# Mutations in an antibody Fv modelled against an archaeal winged helix-turn-helix protein

The target was a winged helix-turn-helix domain-containing protein from Archaea.

Target sequence: MAFNPTEKKLLNNLYAVRGWVSTRQIADRARLSWETADKYLKGLSEDDFVLQQSEGKKSLWKFNFDKWSELRKKSKKI

Starting Fv, numbered sequentially along each chain: VH: EVQLQQSGAELVRPGASVKLSCTASGFIFTHGPMHWVKQRPEQGLEWIGRIAPSSGRTRYAPKFQDKATITADTSSNTAYLQLSSLTSEDTAVYYCTRNMWYPDGLKTYWGQGTTLTVSS VL: DIQMTQTTSSLSASLGDRVTISCRASQDVYGLLNWYQQKPDGTVKLLIYYTSRLASGVPSRFSGSGSGTDYSLTISNLEQEDIATYFCQQTFSFPFTFGGGTKVEIK

Here is the predicted structure of the unmutated complex.
């Protein structure tokens, strides 16, 4: 399972913040445009690498620690 | 309340096509994939495929690649499963499903199922 | 495709029994293994996800274990409402295949 540099950047930043964050917050932190962050976050959430909730009309995102704890048992690094 | 309401039973002839529907309520339809699952009377469950409603992106199991077409209409919160060139092997109950992540864990919602009978 | 095998197609047990249902994958599924319950009326419910995690709202008498290719579901104290067919599913690799099911009956 391989991730491109943009996906790794988003995953590492979500791991670091540990909580729910908006697309704008994580895009700013990852130094990405809102549109790029939104595209890749939606892709990551399709396979549950990232969780998505809604707050009104905006999306909130969180690192899926449950899934990653299983995958990391077989891999030393993301 | 989360609900997945599926269309009613279908009785169709071999060679025809059918389009089954699954209408969602109680959650934001575009915020996760919708899946379709087949169950034959003496068989287990078979995963057909999924759609991400926001992008229209689909994934299919290889055995259903030329049989099934999954679509979604975000204006009506409805996912569709179209089955073509029907044979007796397509006689089954078809379910739509949706995963929802809660603070206390995952929950998977299943529609009530649609019975398709293909009979000569 | 990853084949999921439940070699026991049906079993009989008494109320209060500890029941264990097995599931084997044709290759490693890295713990991404779910268990579902299908009642006789056809309704389906997720019980366990990622091998051992209890799905939202599921009673704790259900538990899961395993690794690699070998997984199991345990019902610690069989109740009347647990009469159902139980399916495993791997979600590691497309297509997300299911086991053939194990029907649990009261003897």
């Amino acid at each position: 399972m391989a991730f491109n540099p943009t996906e790794k950047k988003l995953l590492n930043n979500l791991y670091a913040v540990r909580g729910w964050v908006s697309t704008r917050q994580i895009a700013d932190r990852a130094r990405l445009s809102w549109e790029t962050a939104d595209k890749y976050l939606k892709g990551l959430s399709e396979d549950d690498f990232v969780l998505q909730q809604s707050e009104g009309k905006k999306s909130l995102w969180k690192f899926n620690f449950d899934k990653w704890s299983e995958l990391r048992k077989k891999s030393k690094k993301i | 309340e989360v609900q997945l309401q599926q269309s009613g039973a279908e009785l169709v002839r071999p060679g025809a096509s059918v389009k089954l529907s699954c209408t969602a309520s109680g959650f934001i339809f575009t915020h996760g994939p919708m899946h379709w699952v087949k169950q034959r009377p003496e068989q287990g469950l078979e995963w057909i495929g999924r759609i991400a409603p926001s992008s229209g992106r689909t994934r299919y199991a290889p055995k259903f690649q030329d049989k099934a077409t999954i679509t979604a209409d975000t204006s009506s919160n409805t996912a569709y499963l179209q089955l073509s060139s029907l044979t007796s092997e397509d006689t089954a109950v078809y379910y739509c499903t949706r995963n929802m992540w809660y603070p206390d864990g995952l929950k998977t919602y299943w529609g009530q199922g649609t019975t398709l009978t293909v009979s000569s | 495709d990853i084949q999921m095998t439940q070699t026991t197609s049906s079993l009989s047990a008494s109320l209060g029994d500890r029941v264990t249902i097995s599931c084997r994958a044709s290759q490693d599924v890295y713990g991404l293994l779910n268990w579902y319950q299908q009642k006789p009326d056809g309704t389906v419910k997720l019980l366990i996800y990622y091998t051992s995690r209890l799905a939202s709202g599921v009673p704790s008498r259900f538990s899961g274990s395993g690794s690699g290719t070998d997984y199991s579901l345990t019902i610690s104290n069989l109740e009347q409402e647990d009469i159902a067919t139980y399916f495993c599913q791997q979600t590691f690799s497309f297509p997300f295949t299911f086991g053939g099911g194990t029907k649990v009956e009261i003897k």

Every statement about binding, like every structure, came from computational prediction rather than measurement.

## CDR-H3 and the VL loops

The mutant bearing W to V at VH position 101 and L to M at VL position 32 was predicted to fall far short of its parent, the starting design. VH W101 had hydrogen-bonded to target D48 and rested against target D48 and L51, while VL L32 had lain against target K67. The mutant could not be placed reliably. Valine lacks the reach and hydrogen-bond donor of tryptophan, but neither mutation was isolated.

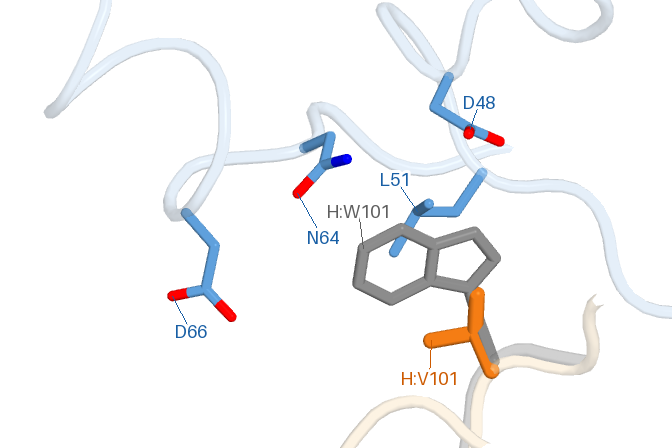
W to V at VH position 101, overlaid on the parent's pose, with the old side chain gray, the new orange, and target D48, L51, N64 and D66 blue. Here and below, any dashes link polar atoms that lie close in one sampled model; some don't hold up in repeat predictions, and the text doesn't count them.

Carrying W to Y at VH position 101 and S to N at VL position 52, the binder formed a far weaker predicted interaction than the parent. VL S52 had made no lasting contact, and with no dependable model of the complex, the loss could not be traced.

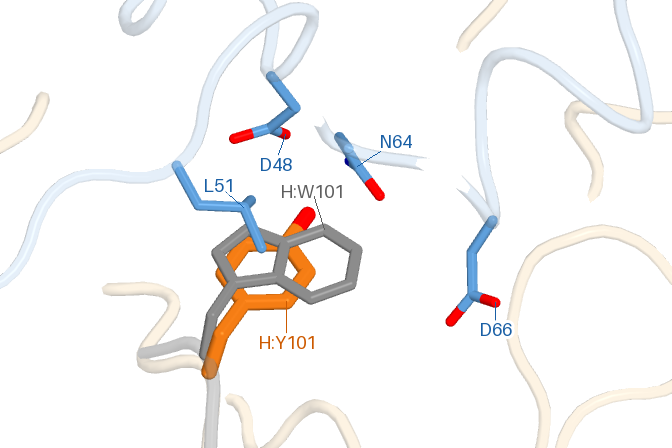
W to Y at VH position 101, overlaid on the parent's pose beside target D48 and L51.

The computed effect of G to S at VL position 31 with L to P at VL position 32 was to weaken binding greatly. The Fv sat differently: VL S31 lost the glycine's marginal contact with target E70, and VL P32 met target E70 instead of K67. Removing a glycine and adding a proline may have reshaped the loop.

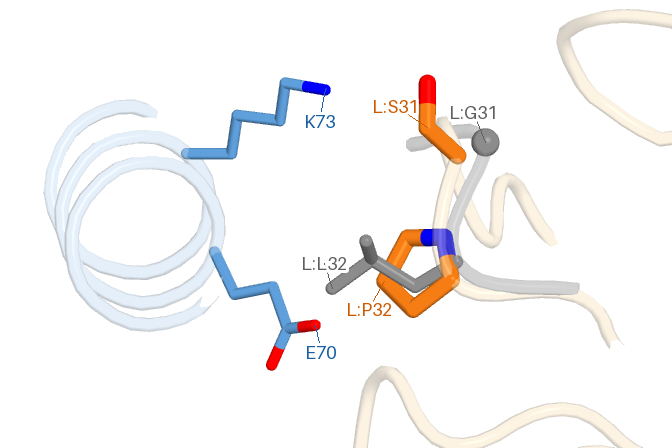
G to S and L to P at VL positions 31 and 32, near target E70 and K73, with the parent overlaid on the new pose.

## Around the target's acidic patch

The mutant bearing S to R at VH position 54 was predicted to perform like the parent. Where serine had grazed target K42, arginine lay against it and formed a salt bridge with target D38. Repulsion from that lysine, and a lost contact between VL Y50 and target E70, may have offset the bridge.

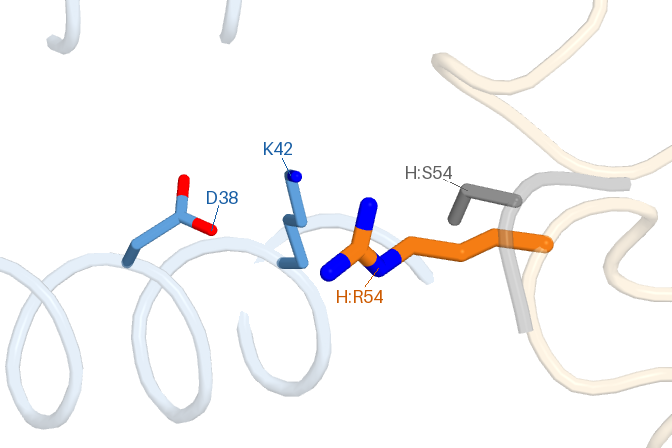
S to R at VH position 54, with target D38 and K42.

With W to Y at VH position 101 alone, the modelled interaction was weaker than the parent's. Tyrosine kept the hydrogen bond to target D48 and the contact with target L51, but no longer nestled against D48, and VL Y50 lost target E70. The smaller ring perhaps covered the patch less fully in this parent.

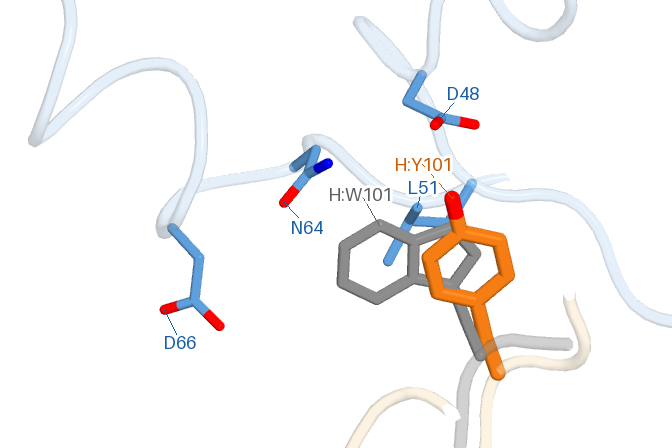
W to Y at VH position 101, with target D48 and L51.

What A to G at VH position 52 did to predicted binding was weaken it sharply. Alanine had rested against target E46, which glycine scarcely reached. The Fv shifted, bringing VH I28 to target K58 and VH H31 to target D38 and K42, while VH W101 lost target D48 and VL L32 lost target K67. The methyl group may have helped seat the whole interface.

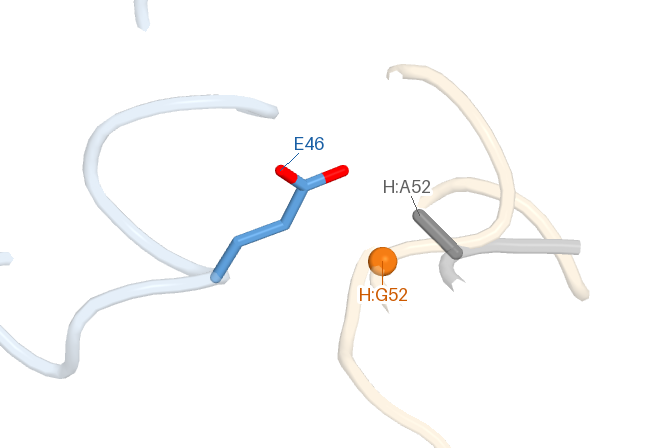
A to G at VH position 52, with target E46.

The binder bearing R to K at VH position 50 underperformed the parent in prediction. Lysine retained both the hydrogen bond to the backbone of target E46 and the salt bridge with target D47, so the contacts did not explain the decline.

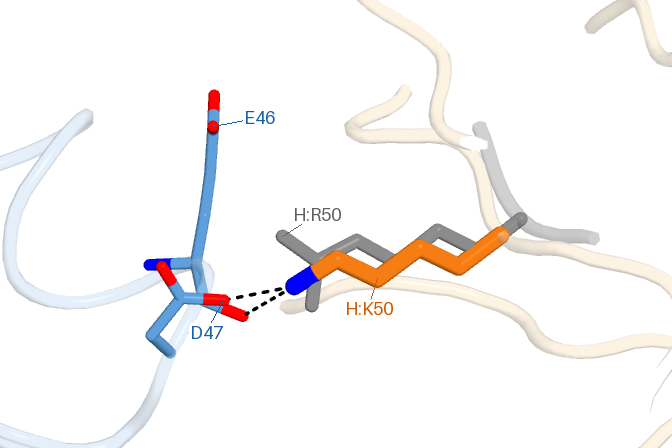
R to K at VH position 50, with target E46 and D47.

Carrying S to W at VH position 55 and L to I at VL position 32, the Fv was expected to bind far more weakly than the parent. No trustworthy placement emerged. A bulky ring where serine had skimmed target E46, or altered branching beside target K67, could have disturbed the fit.

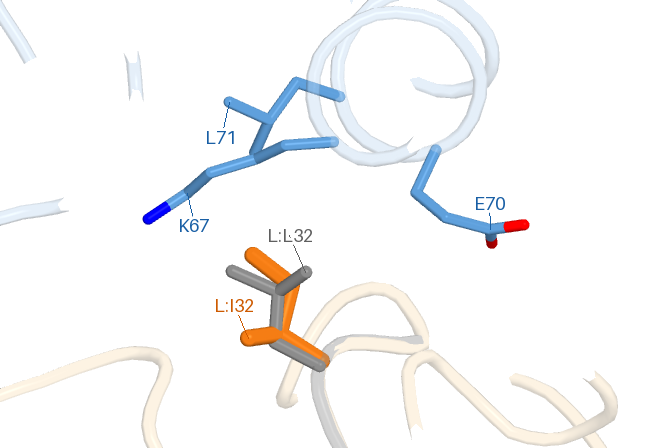
L to I at VL position 32, overlaid on the parent's pose beside target K67, E70 and L71.

Together, W to Y at VH position 101 and L to I at VL position 32 greatly weakened computed binding. Again the complex could not be modelled reliably. The tyrosine alone had cost less, suggesting that beta-branched isoleucine was a poor substitute for leucine against target K67.

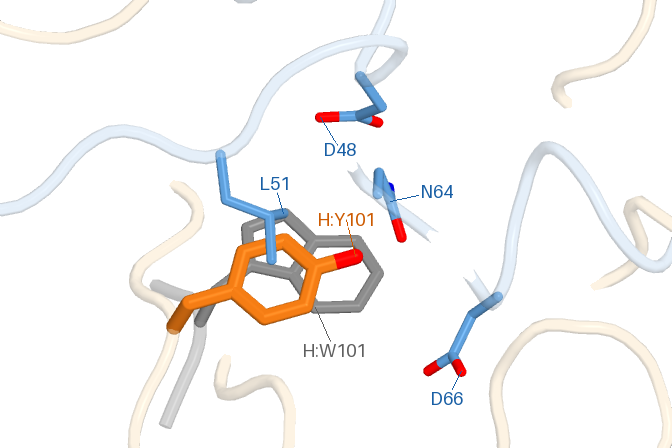
W to Y at VH position 101, with target D48, L51, N64 and D66.

The mutant bearing R to I at VH position 50 was predicted to outperform the parent, and replaced it. Isoleucine gave up the arginine's bonds to target E46 and D47 and only brushed E46, but VH R59 took over the salt bridge to target D47. That handover may have helped, although VH P33 lost its packing with target E46, VL Y50 lost target E70, and VL R53 lost its hydrogen bond to the backbone of target D66.

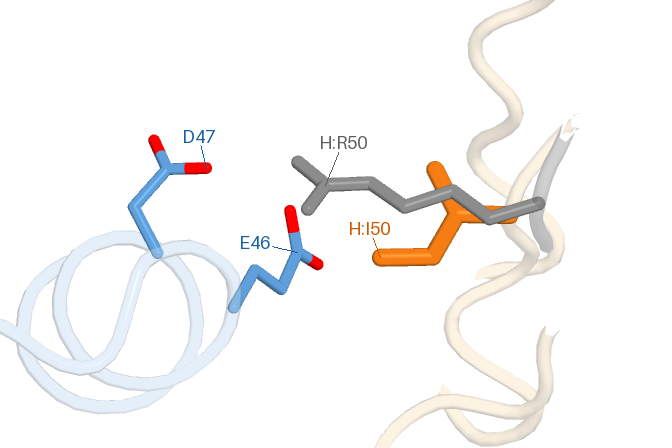
R to I at VH position 50, with target E46 and D47.

## The target's strand and loops

With I to T at VH position 28, A to S at VH position 52 and F to H at VL position 94, the modelled interaction was stronger than the parent's, and all three were carried forward. VH T28 exchanged packing against target S54 and K57 for a hydrogen bond to S54, and VH S52 preserved the contact with target E46. VL H94 hydrogen-bonded to target D47, which phenylalanine had hardly reached. Polar groups plausibly suited these polar partners, though no single mutation could be credited.

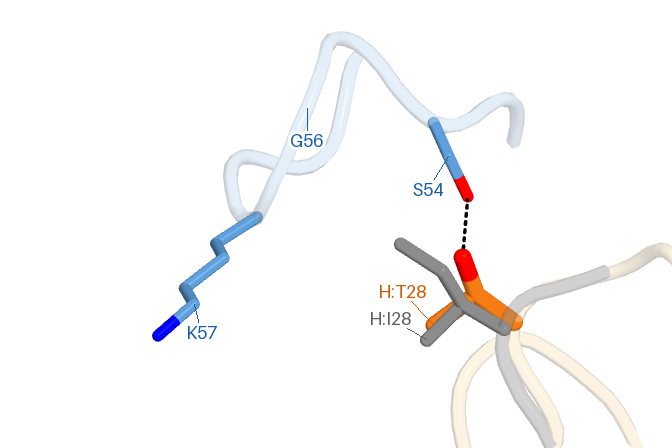
I to T at VH position 28, with target S54, G56 and K57.

R to F at VH position 59 with Y to K at VL position 30 left predicted binding about as it was, and the parent was retained. VH F59 forfeited salt bridges to target E46 and D47, while VL K30 contacted target L71 instead of K74. Those bridges were apparently dispensable, unless the lysine compensated.

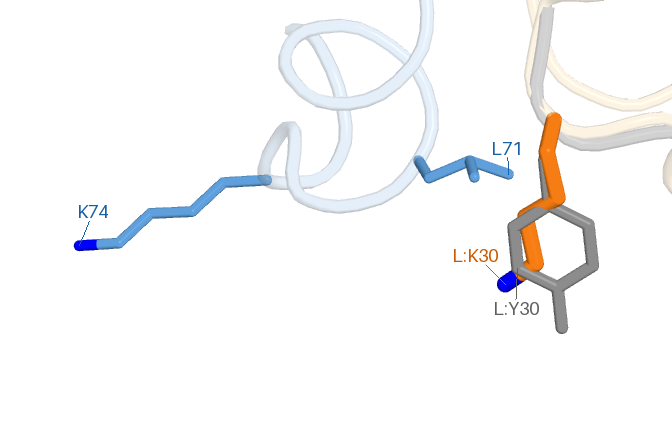
Y to K at VL position 30, with target L71 and K74.

The binder bearing H to D at VH position 31 and I to R at VH position 50 surpassed the parent in prediction and became the new parent. Like histidine, VH D31 contacted target Q52 and hydrogen-bonded to target S54, but it traded target S59 for Q53 and added a bond to the S54 backbone, a natural partner for a carboxylate. The restored VH R50 took over the bridges to target E46 and D47 from VH R59. Elsewhere, VH W101 reached target N64, VL Y49 hydrogen-bonded to target D66, and VH T28 now leaned on target S54 without a hydrogen bond. Because removing this arginine had earlier helped, the contribution of its return was uncertain.

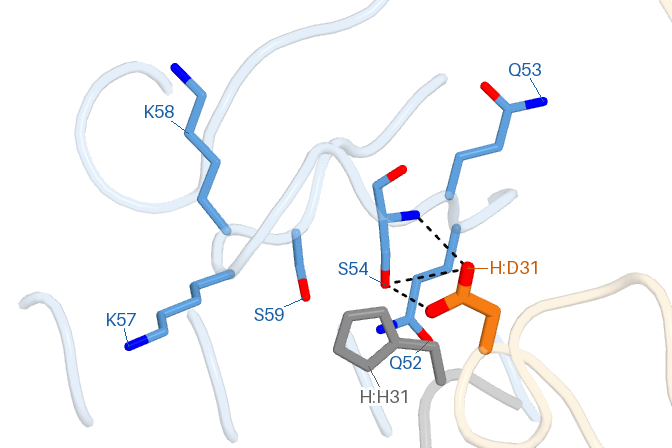
H to D at VH position 31, with target Q52, Q53, S54 and S59.

## The target's C-terminal helix and the VH loops

Carrying S to M at VH position 54 and R to Y at VL position 53, the Fv formed a far weaker computed interaction than the parent. VH M54 gained contact with target K42 and Q52. VL Y53 still touched target D66, but lacked the arginine's salt bridges to target D66 and E70 and its hydrogen bond to target S69. Other losses included the bridge from VL D28 to target K74. Removing a positive charge from this acidic face was the likelier cause, though it was not tested alone.

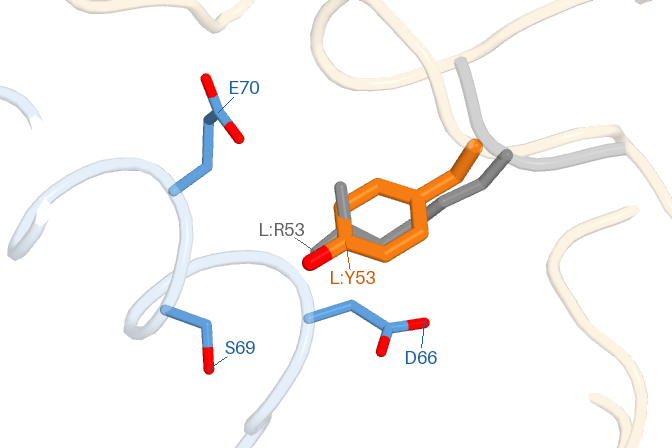
R to Y at VL position 53, with target D66, S69 and E70.

Y to V at VL position 30 left modelled binding essentially unchanged and was not kept. Both side chains lay against target K74, suggesting that this contact needed no aromatic ring.

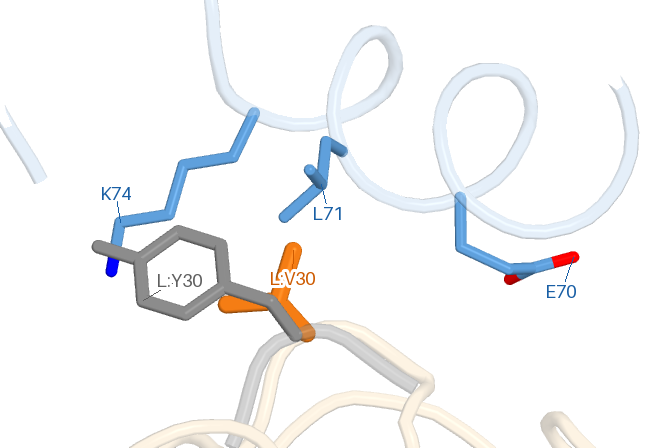
Y to V at VL position 30, with target E70, L71 and K74.

The mutant bearing W to Y at VH position 101 and S to D at VL position 93 was predicted to roughly match the parent, which stayed in place. Neither residue at VL position 93 steadily engaged the target. VH Y101 lost target N64, and VL Y50 lost target E70, but this time VH Y101 both hydrogen-bonded to and rested against target D48 while keeping target L51. That closer fit may explain the tolerance.

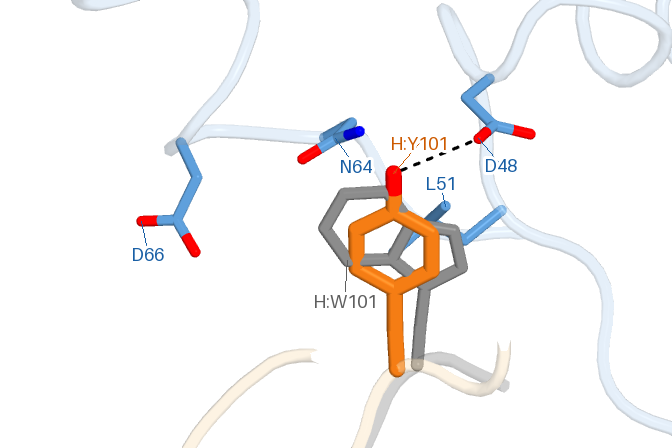
W to Y at VH position 101, with target D48, L51 and N64.

With T to S at VH position 30 and P to M at VH position 33, the predicted interaction was weaker than the parent's. VH position 30 remained at the fringe of target Q52. VH M33 pressed against target E46, which proline had only skimmed, while VH S52 lost that residue and VH W101 lost target N64. The longer side chain may have displaced its neighbours.

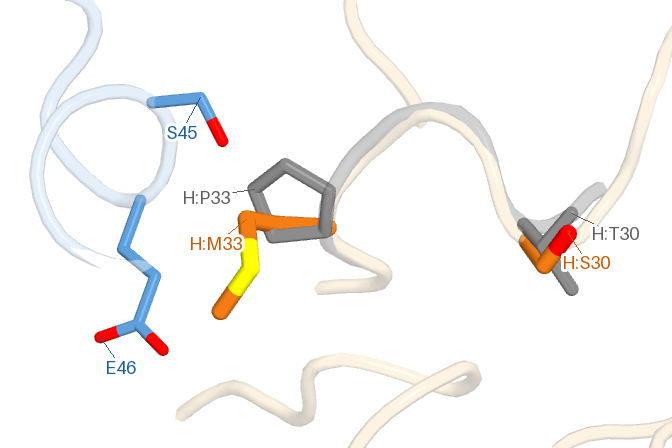
T to S and P to M at VH positions 30 and 33, with target S45 and E46.

## The interface as a whole

The best design, predicted to bind far better than the start, differed from it by VH T28, VH D31, VH S52 and VL H94.

Final sequence: VH: EVQLQQSGAELVRPGASVKLSCTASGFTFTDGPMHWVKQRPEQGLEWIGRISPSSGRTRYAPKFQDKATITADTSSNTAYLQLSSLTSEDTAVYYCTRNMWYPDGLKTYWGQGTTLTVSS VL: DIQMTQTTSSLSASLGDRVTISCRASQDVYGLLNWYQQKPDGTVKLLIYYTSRLASGVPSRFSGSGSGTDYSLTISNLEQEDIATYFCQQTFSHPFTFGGGTKVEIK

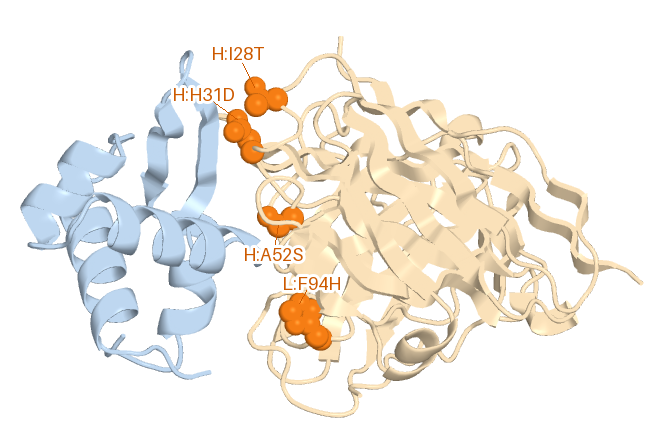
The final complex, with the target pale blue, the binder pale orange and side chains that differ from the start as orange spheres.

The predictions favored positive charge opposite both acidic surfaces: VH R50 and R57 at target E46 and D47, and VL R53 at target D66 and E70. Isoleucine also served at VH position 50 when VH R59 supplied the bridge, whereas lysine fared worse. Polar residues were favored, in combinations, at VH positions 28 and 31 beside target S54 and at VL position 94 beside target D47.

Close fit appeared to call for a small side chain at VH position 52, leucine at VL position 32, and a large aromatic, most dependably tryptophan, at VH position 101. The predictions argued against glycine at VH position 52 and, on the evidence of paired mutations only, against replacing VL L32, VL R53 or VH P33.